A minibinder for a Hymenobacter acyltransferase

The target, an acyltransferase from Hymenobacter sp. HDW8, or possibly one domain of it: MYITTAAQIGDYTHLSPYITVIGGAQSTLIVEDFVTIAAGSRLICGSDRFMGDGFTSVTAPEQYRDTVDFGTIRCAKFSGIGTNVVIMPNVTIAEGSVIGACSLVTKDTEPWTIYVGVPARPIKIRPRAKMLEYAKQLGY

The starting binder, 67 residues long: QRPHRTIIDAFDDEDEVEELLRFARSVIRSRLKLDDSDDVTVVEGDDVVTATGPDGREYEIEIRRIQ

Structure prediction before any mutation:
Amino acid sequence: MYITTAAQIGDYTHLSPYITVIGGAQSTLIVEDFVTIAAGSRLICGSDRFMGDGFTSVTAPEQYRDTVDFGTIRCAKFSGIGTNVVIMPNVTIAEGSVIGACSLVTKDTEPWTIYVGVPARPIKIRPRAKMLEYAKQLGY
Amino acid sequence: QRPHRTIIDAFDDEDEVEELLRFARSVIRSRLKLDDSDDVTVVEGDDVVTATGPDGREYEIEIRRIQ
């Protein structure tokens, strides 16, 4: 696992192997309660500006380099991140939303909705009733 | 009462585990705001970081070694 950002991590969470969380110390990953992140996922909390007018290589002299964008990825309560998912900066995976394996998430998701693909698109509504009841029994 | 738990999987690599323990400590301190004066208890056991919050509840991040 490779983590370069700040992080906030809630209760009953699981971070699987081979996860990368990048963007530097000014970027943040937020993982809320009851979130699982499956193996191999890439959480890009901050990124170089490819639409800027400077070089992105750290080998270039500093005066010719573009700036780095810092940001936040938030995985809201009850969300799930599948294997080998890529999440772009400033994306919120909404409450109860699930991302299918090998998907690219470029924008916020809808609550209790399953997303798949490159780019990820909604395919199915996720049931919530039992999960919310179990969380309530745990005091959440 | 059981502690609040987070599991972070790691391979059986001492450098990776040490890095993740450092990360877990920073996460717990930030969550419980234990940065300077009122360090209740942050314990580093075998691949575990545990702290007691101001409400008396225990918070735990385990670095679970996998093959």

The site lay mainly near the target's N terminus. The binder's first strand paired with the backbone of target Y12, T13 and L15, while its first helix met target M1, I3, A7, I9 and D11. All structures and binding effects here are computed, coming from the assessment of modelled interfaces rather than from measurement.

Round 1 made H4->R and T6->V in the first strand, and predicted engagement of the target intensified. Arginine kept histidine's hydrogen bond to target Y140 and formed a salt bridge with target D11. Valine gave up threonine's hydrogen bonds to target G10 and T13 but stayed against target I9. Charge pairing and a greasier neighbor for I9 may both have helped. The pair entered the working design.

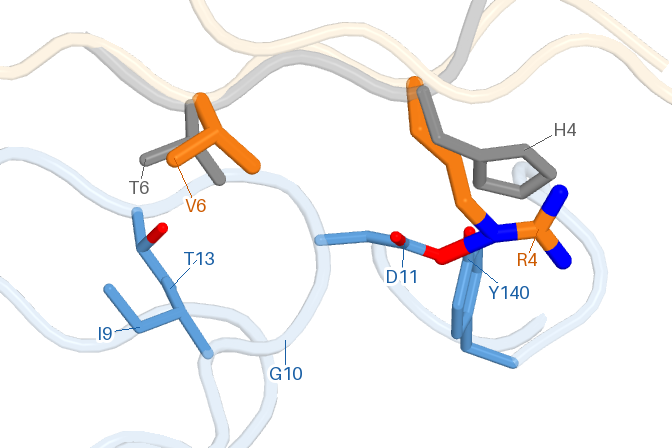
H4->R and T6->V near target I9, D11, T13 and Y140, with old side chains gray, new ones orange and target residues blue. Dashes in these pictures mark polar contacts in a single prediction; the discussion ignores those that don't recur across predictions.

Under round 2's L20->A, S30->E and L34->V, all in the helix, modelled binding was worse. Leucine 20 had rested against target M1, which alanine hardly reached. Glutamate only brushed target A7 and Q8, and position 34 had no lasting contact either way. Binder I8 also lost target L15, so thinner hydrophobic packing was a possible cause.

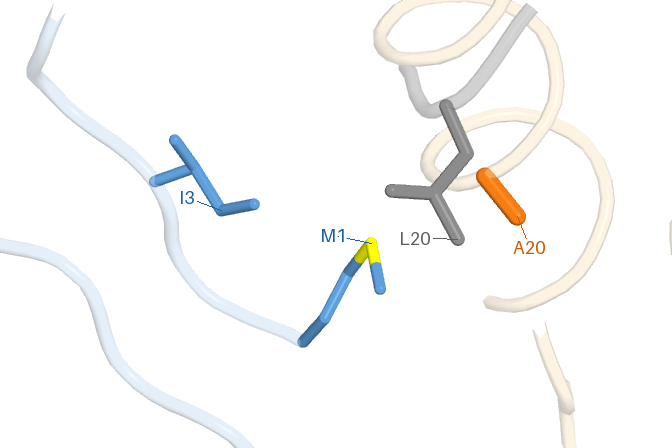
L20->A with target M1 and I3.

When round 3 put L20->A and R31->Q into the helix, predicted affinity fell. Alanine lost target M1, though binder F23 picked it up. Glutamine kept arginine's hydrogen bond to the backbone of target I9 and leaned on target Q8, but a neutral amide could not keep the salt bridge to target D11, which may have mattered.

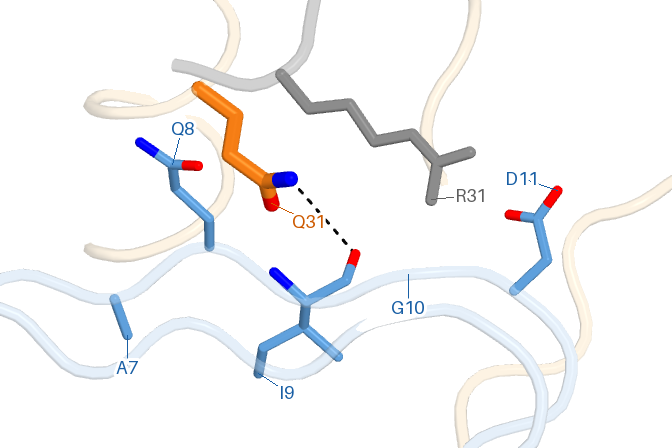
R31->Q with target Q8, I9 and D11.

Round 4 paired P3->V with L20->A, and the computed verdict was weaker binding than the working design's. Position 3, in the opening loop, held no stable target contact as either residue. Target M1 again passed from binder position 20 to F23, and binder V27 lost target A7.

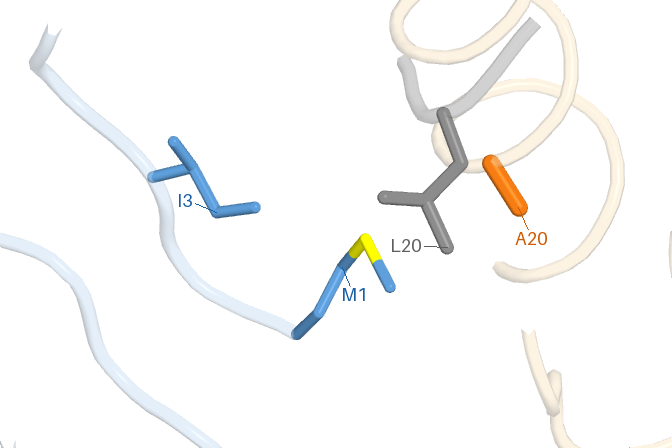
L20->A beside target M1 and I3.

With P3->V, A10->V and L34->V in round 5, predicted engagement waned. V3 and the first strand's V10 only grazed target Y12 and P17, respectively, and V34 stayed clear of the target. Binder R64 lost its hydrogen bond to target H14, but the contacts gave no firm explanation.

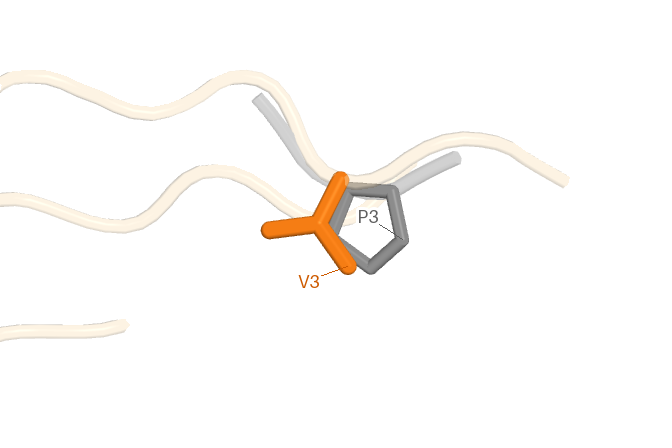
P3->V, with no target residue near enough to draw.

Under round 6's I7->T, E16->D and F23->G, expected binding was far worse. No reliable pose emerged, so only the old contacts offered clues. Binder I7 had paired with the target strand and lain against target H14, E16 had hydrogen-bonded to the backbone of target M1, and F23 had covered target I3, A7 and I9. Glycine both removes that ring and tends to destabilize helices, though the blame could not be divided.

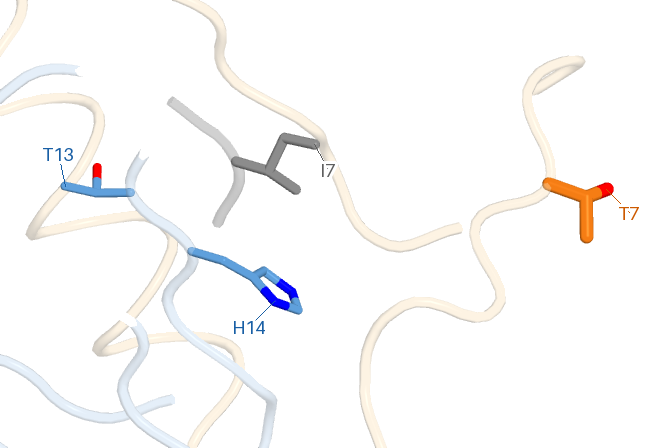
I7->T with target T13 and H14, the variant laid onto the earlier design's pose.

When round 7 introduced P3->V, A10->V and G53->F, predicted affinity rose. The valines again only skimmed target Y12 and P17, and F53, in the third strand, made no lasting target contact. Binder R4 gained target Y12 and L34 gained target Q8, while R31 and R64 each lost a hydrogen bond. Compared with round 5, this variant kept L34 and added F53, so either could explain the difference, F53 perhaps through the binder's own fold. All three changes were carried forward.

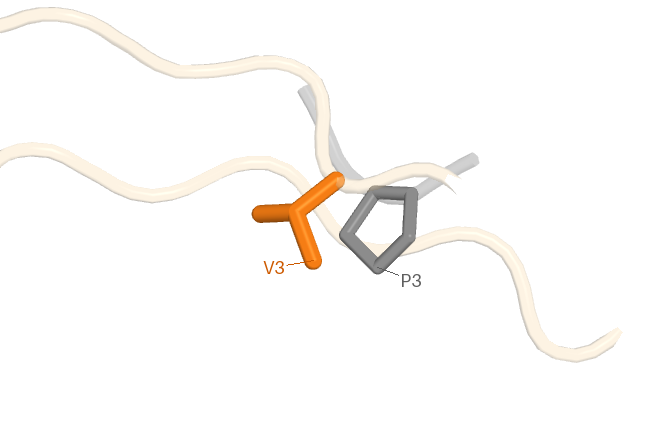
P3->V, with no target residue within drawing range.

For L21->K and S30->E in round 8, the prediction was weaker binding than the working design's. Helix position 21 stayed away from the target, and glutamate brushed target A7 where serine had brushed A7 and Q8. These faint contacts did not account for the loss.

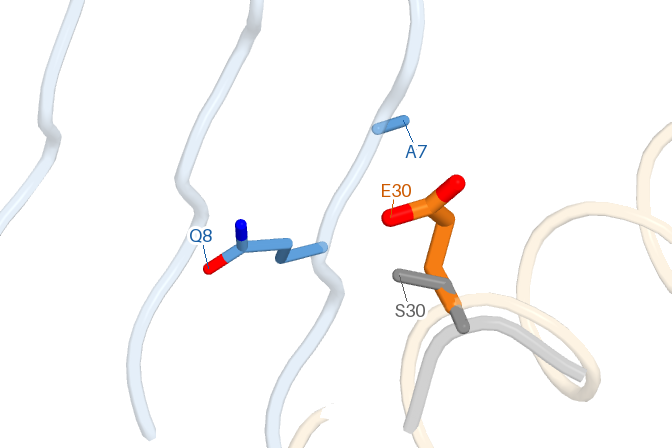
S30->E with target A7 and Q8.

Round 9 combined F11->P, in the first strand, with L20->A, and modelled engagement strengthened. Phenylalanine had lain against target P17 and Y18, whereas proline kept just Y18, and proline rings often sit well against aromatics. Alanine scarcely reached target M1, but binder F23 extended to target M1 and L15. Binder R4 lost its salt bridge. Since L20->A had appeared in three losing variants, the gain plausibly came from the proline or the combination. Both changes joined the working design.

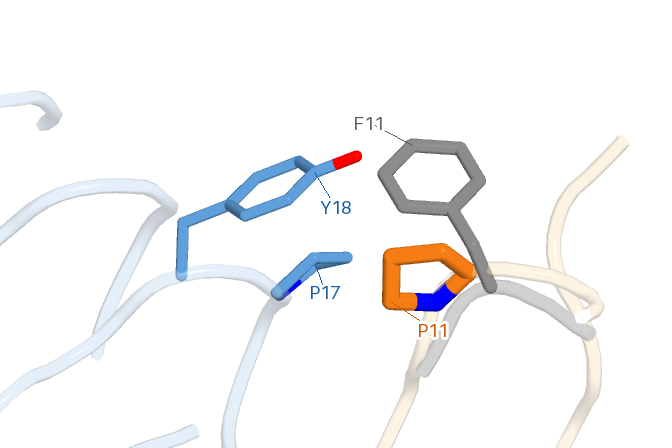
F11->P with target P17 and Y18.

Under round 10's R5->Y, E16->D and V27->M, predicted binding was far worse. The complex could not be placed with confidence. Binder R5 had paired with the backbone of target Y12 and T13, and V27 had sat against target I9. Methionine may have crowded that spot, or the shorter aspartate may have fallen short of target M1.

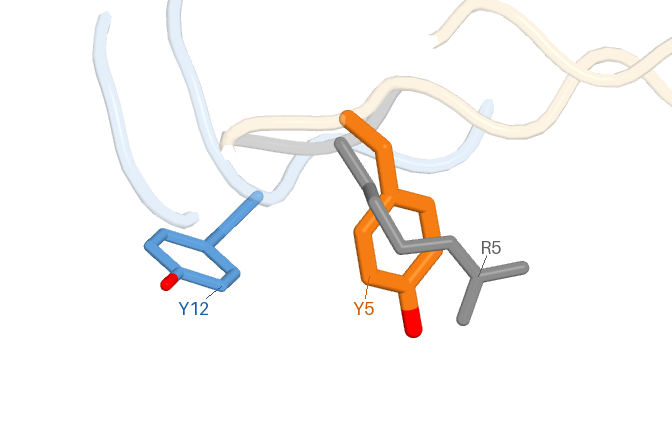
R5->Y beside target Y12.

When round 11 brought in L34->V and E44->V, computed affinity dropped. The shorter valine lost leucine's contact with target Q8, while position 44, in the second strand, remained off the interface. Binder R4 regained its bonds to target D11 and Y140 without rescuing the variant. Every variant with L34->V lost, possibly because valine suits a helix less well than leucine.

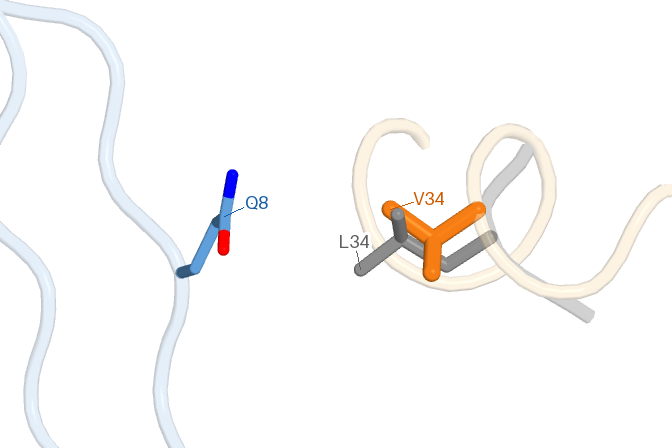
L34->V with target Q8.

Round 12 made P11->F and R31->P, and the forecast was much weaker binding than the working design's. Phenylalanine recovered target P17 alongside Y18, but proline at 31 erased the salt bridge to target D11 and probably strained the helix. Binder R4 bridged to D11, apparently an inadequate substitute.

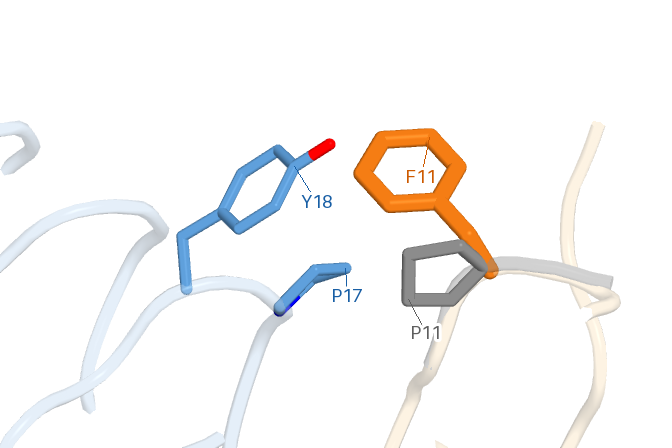
P11->F with target P17 and Y18.

With R5->Y and R31->L in round 13, predicted engagement fell sharply. Tyrosine preserved the backbone pairing with target Y12 and T13, while leucine lost target D11 and found no other partner. This again suggested a need for positive charge at 31, although an effect of the tyrosine could not be excluded.

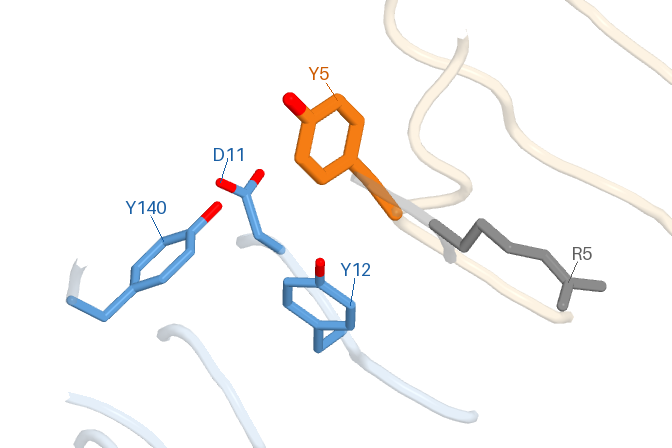
R5->Y with target D11, Y12 and Y140.

Under round 14's I7->N and A20->L, modelled binding was far worse. No dependable pose was found. Leucine 20 had been accommodated in earlier working designs, so suspicion fell on asparagine. Like threonine in round 6, it put a smaller, polar side chain where isoleucine had lain against target H14.

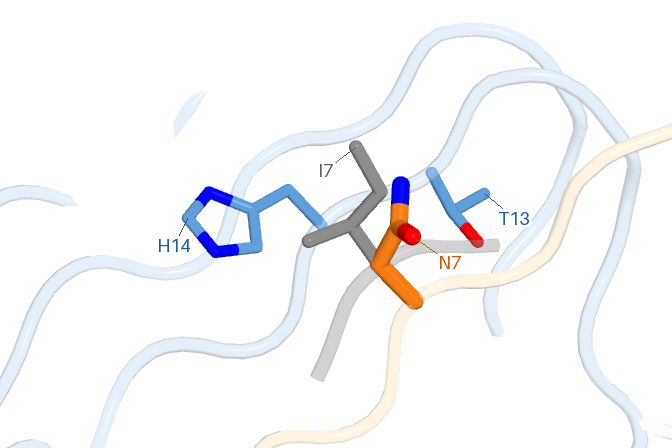
I7->N with target T13 and H14.

When round 15 put V6->F and P11->K into the binder, predicted affinity held about level. Phenylalanine reached beyond target I9 to T13 and L15, but binder I8 and F23 lost L15, and lysine only grazed target Y18. New polar contacts from binder R4, S30 and Y59 brought no net benefit. Gains and losses may have cancelled, and the working design stayed as it was.

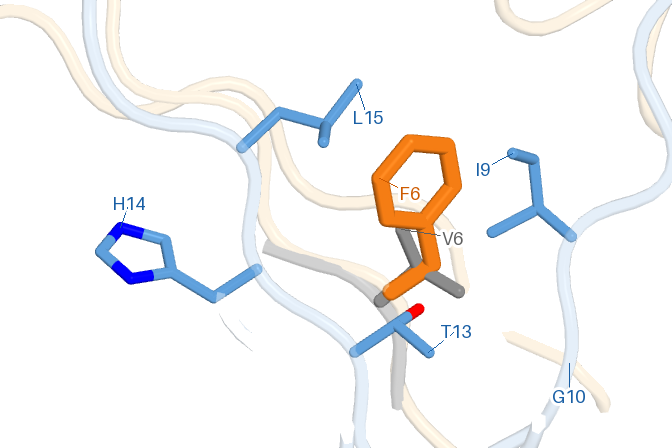
V6->F with target I9, T13 and L15.

For R5->F and L34->F in round 16, the prediction was far weaker binding than the working design's. There was no trustworthy pose to inspect. Binder R5 had been part of the strand pairing, and L34 had touched target Q8. Every aromatic at position 5 accompanied a large loss, though always with other changes, and the backbone contacts did not explain why.

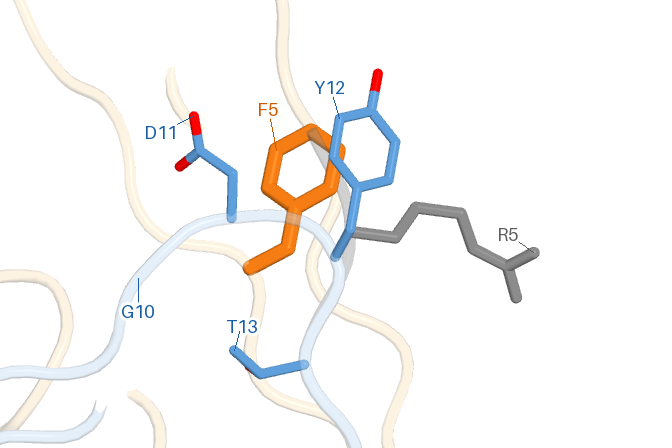
R5->F with target D11, Y12 and T13, the variant laid onto the earlier design's pose.

The best design came from round 9 and carried P3->V, H4->R, T6->V, A10->V, F11->P, L20->A and G53->F. It had a confidently modelled interface and was predicted to bind far better than the start.

Its sequence: QRVRRVIIDVPDDEDEVEEALRFARSVIRSRLKLDDSDDVTVVEGDDVVTATFPDGREYEIEIRRIQ

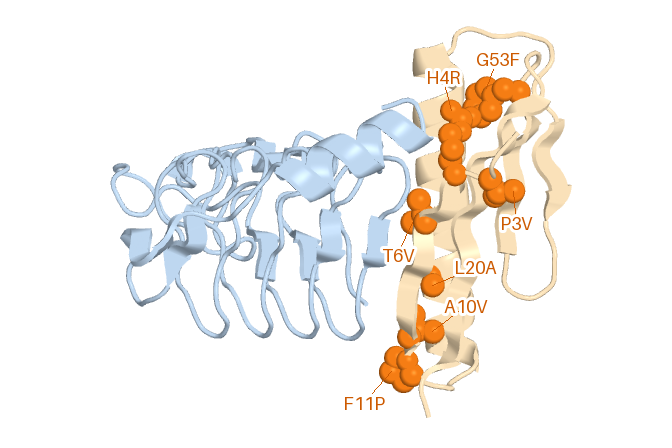
The whole final complex, with the target pale blue, the binder pale orange and side chains that differ from the start as orange spheres.

The predictions favor a binder whose positions 5, 7 and 9 pair with the backbone of target Y12, T13 and L15, with hydrophobic I7 and hydrogen-bonding D9 meeting target H14. They favor nonpolar side chains over the target's M1, I3, A7, I9 and L15, supplied by binder V6, I8, V27 and especially the broad ring of F23. Around that patch, they favor binder R31 and R4 at target D11, E16 at the backbone of target M1, L34 at target Q8 and P11 at target Y18. Alanine at 20 won only alongside that proline.

No change was tested alone, so the cautions are inferences. The predictions argue against an uncharged residue at binder position 31, an aromatic at 5, a small polar residue at 7, aspartate at 16, glutamate at 30, valine at 34, and glycine or proline in the helix face that meets the target.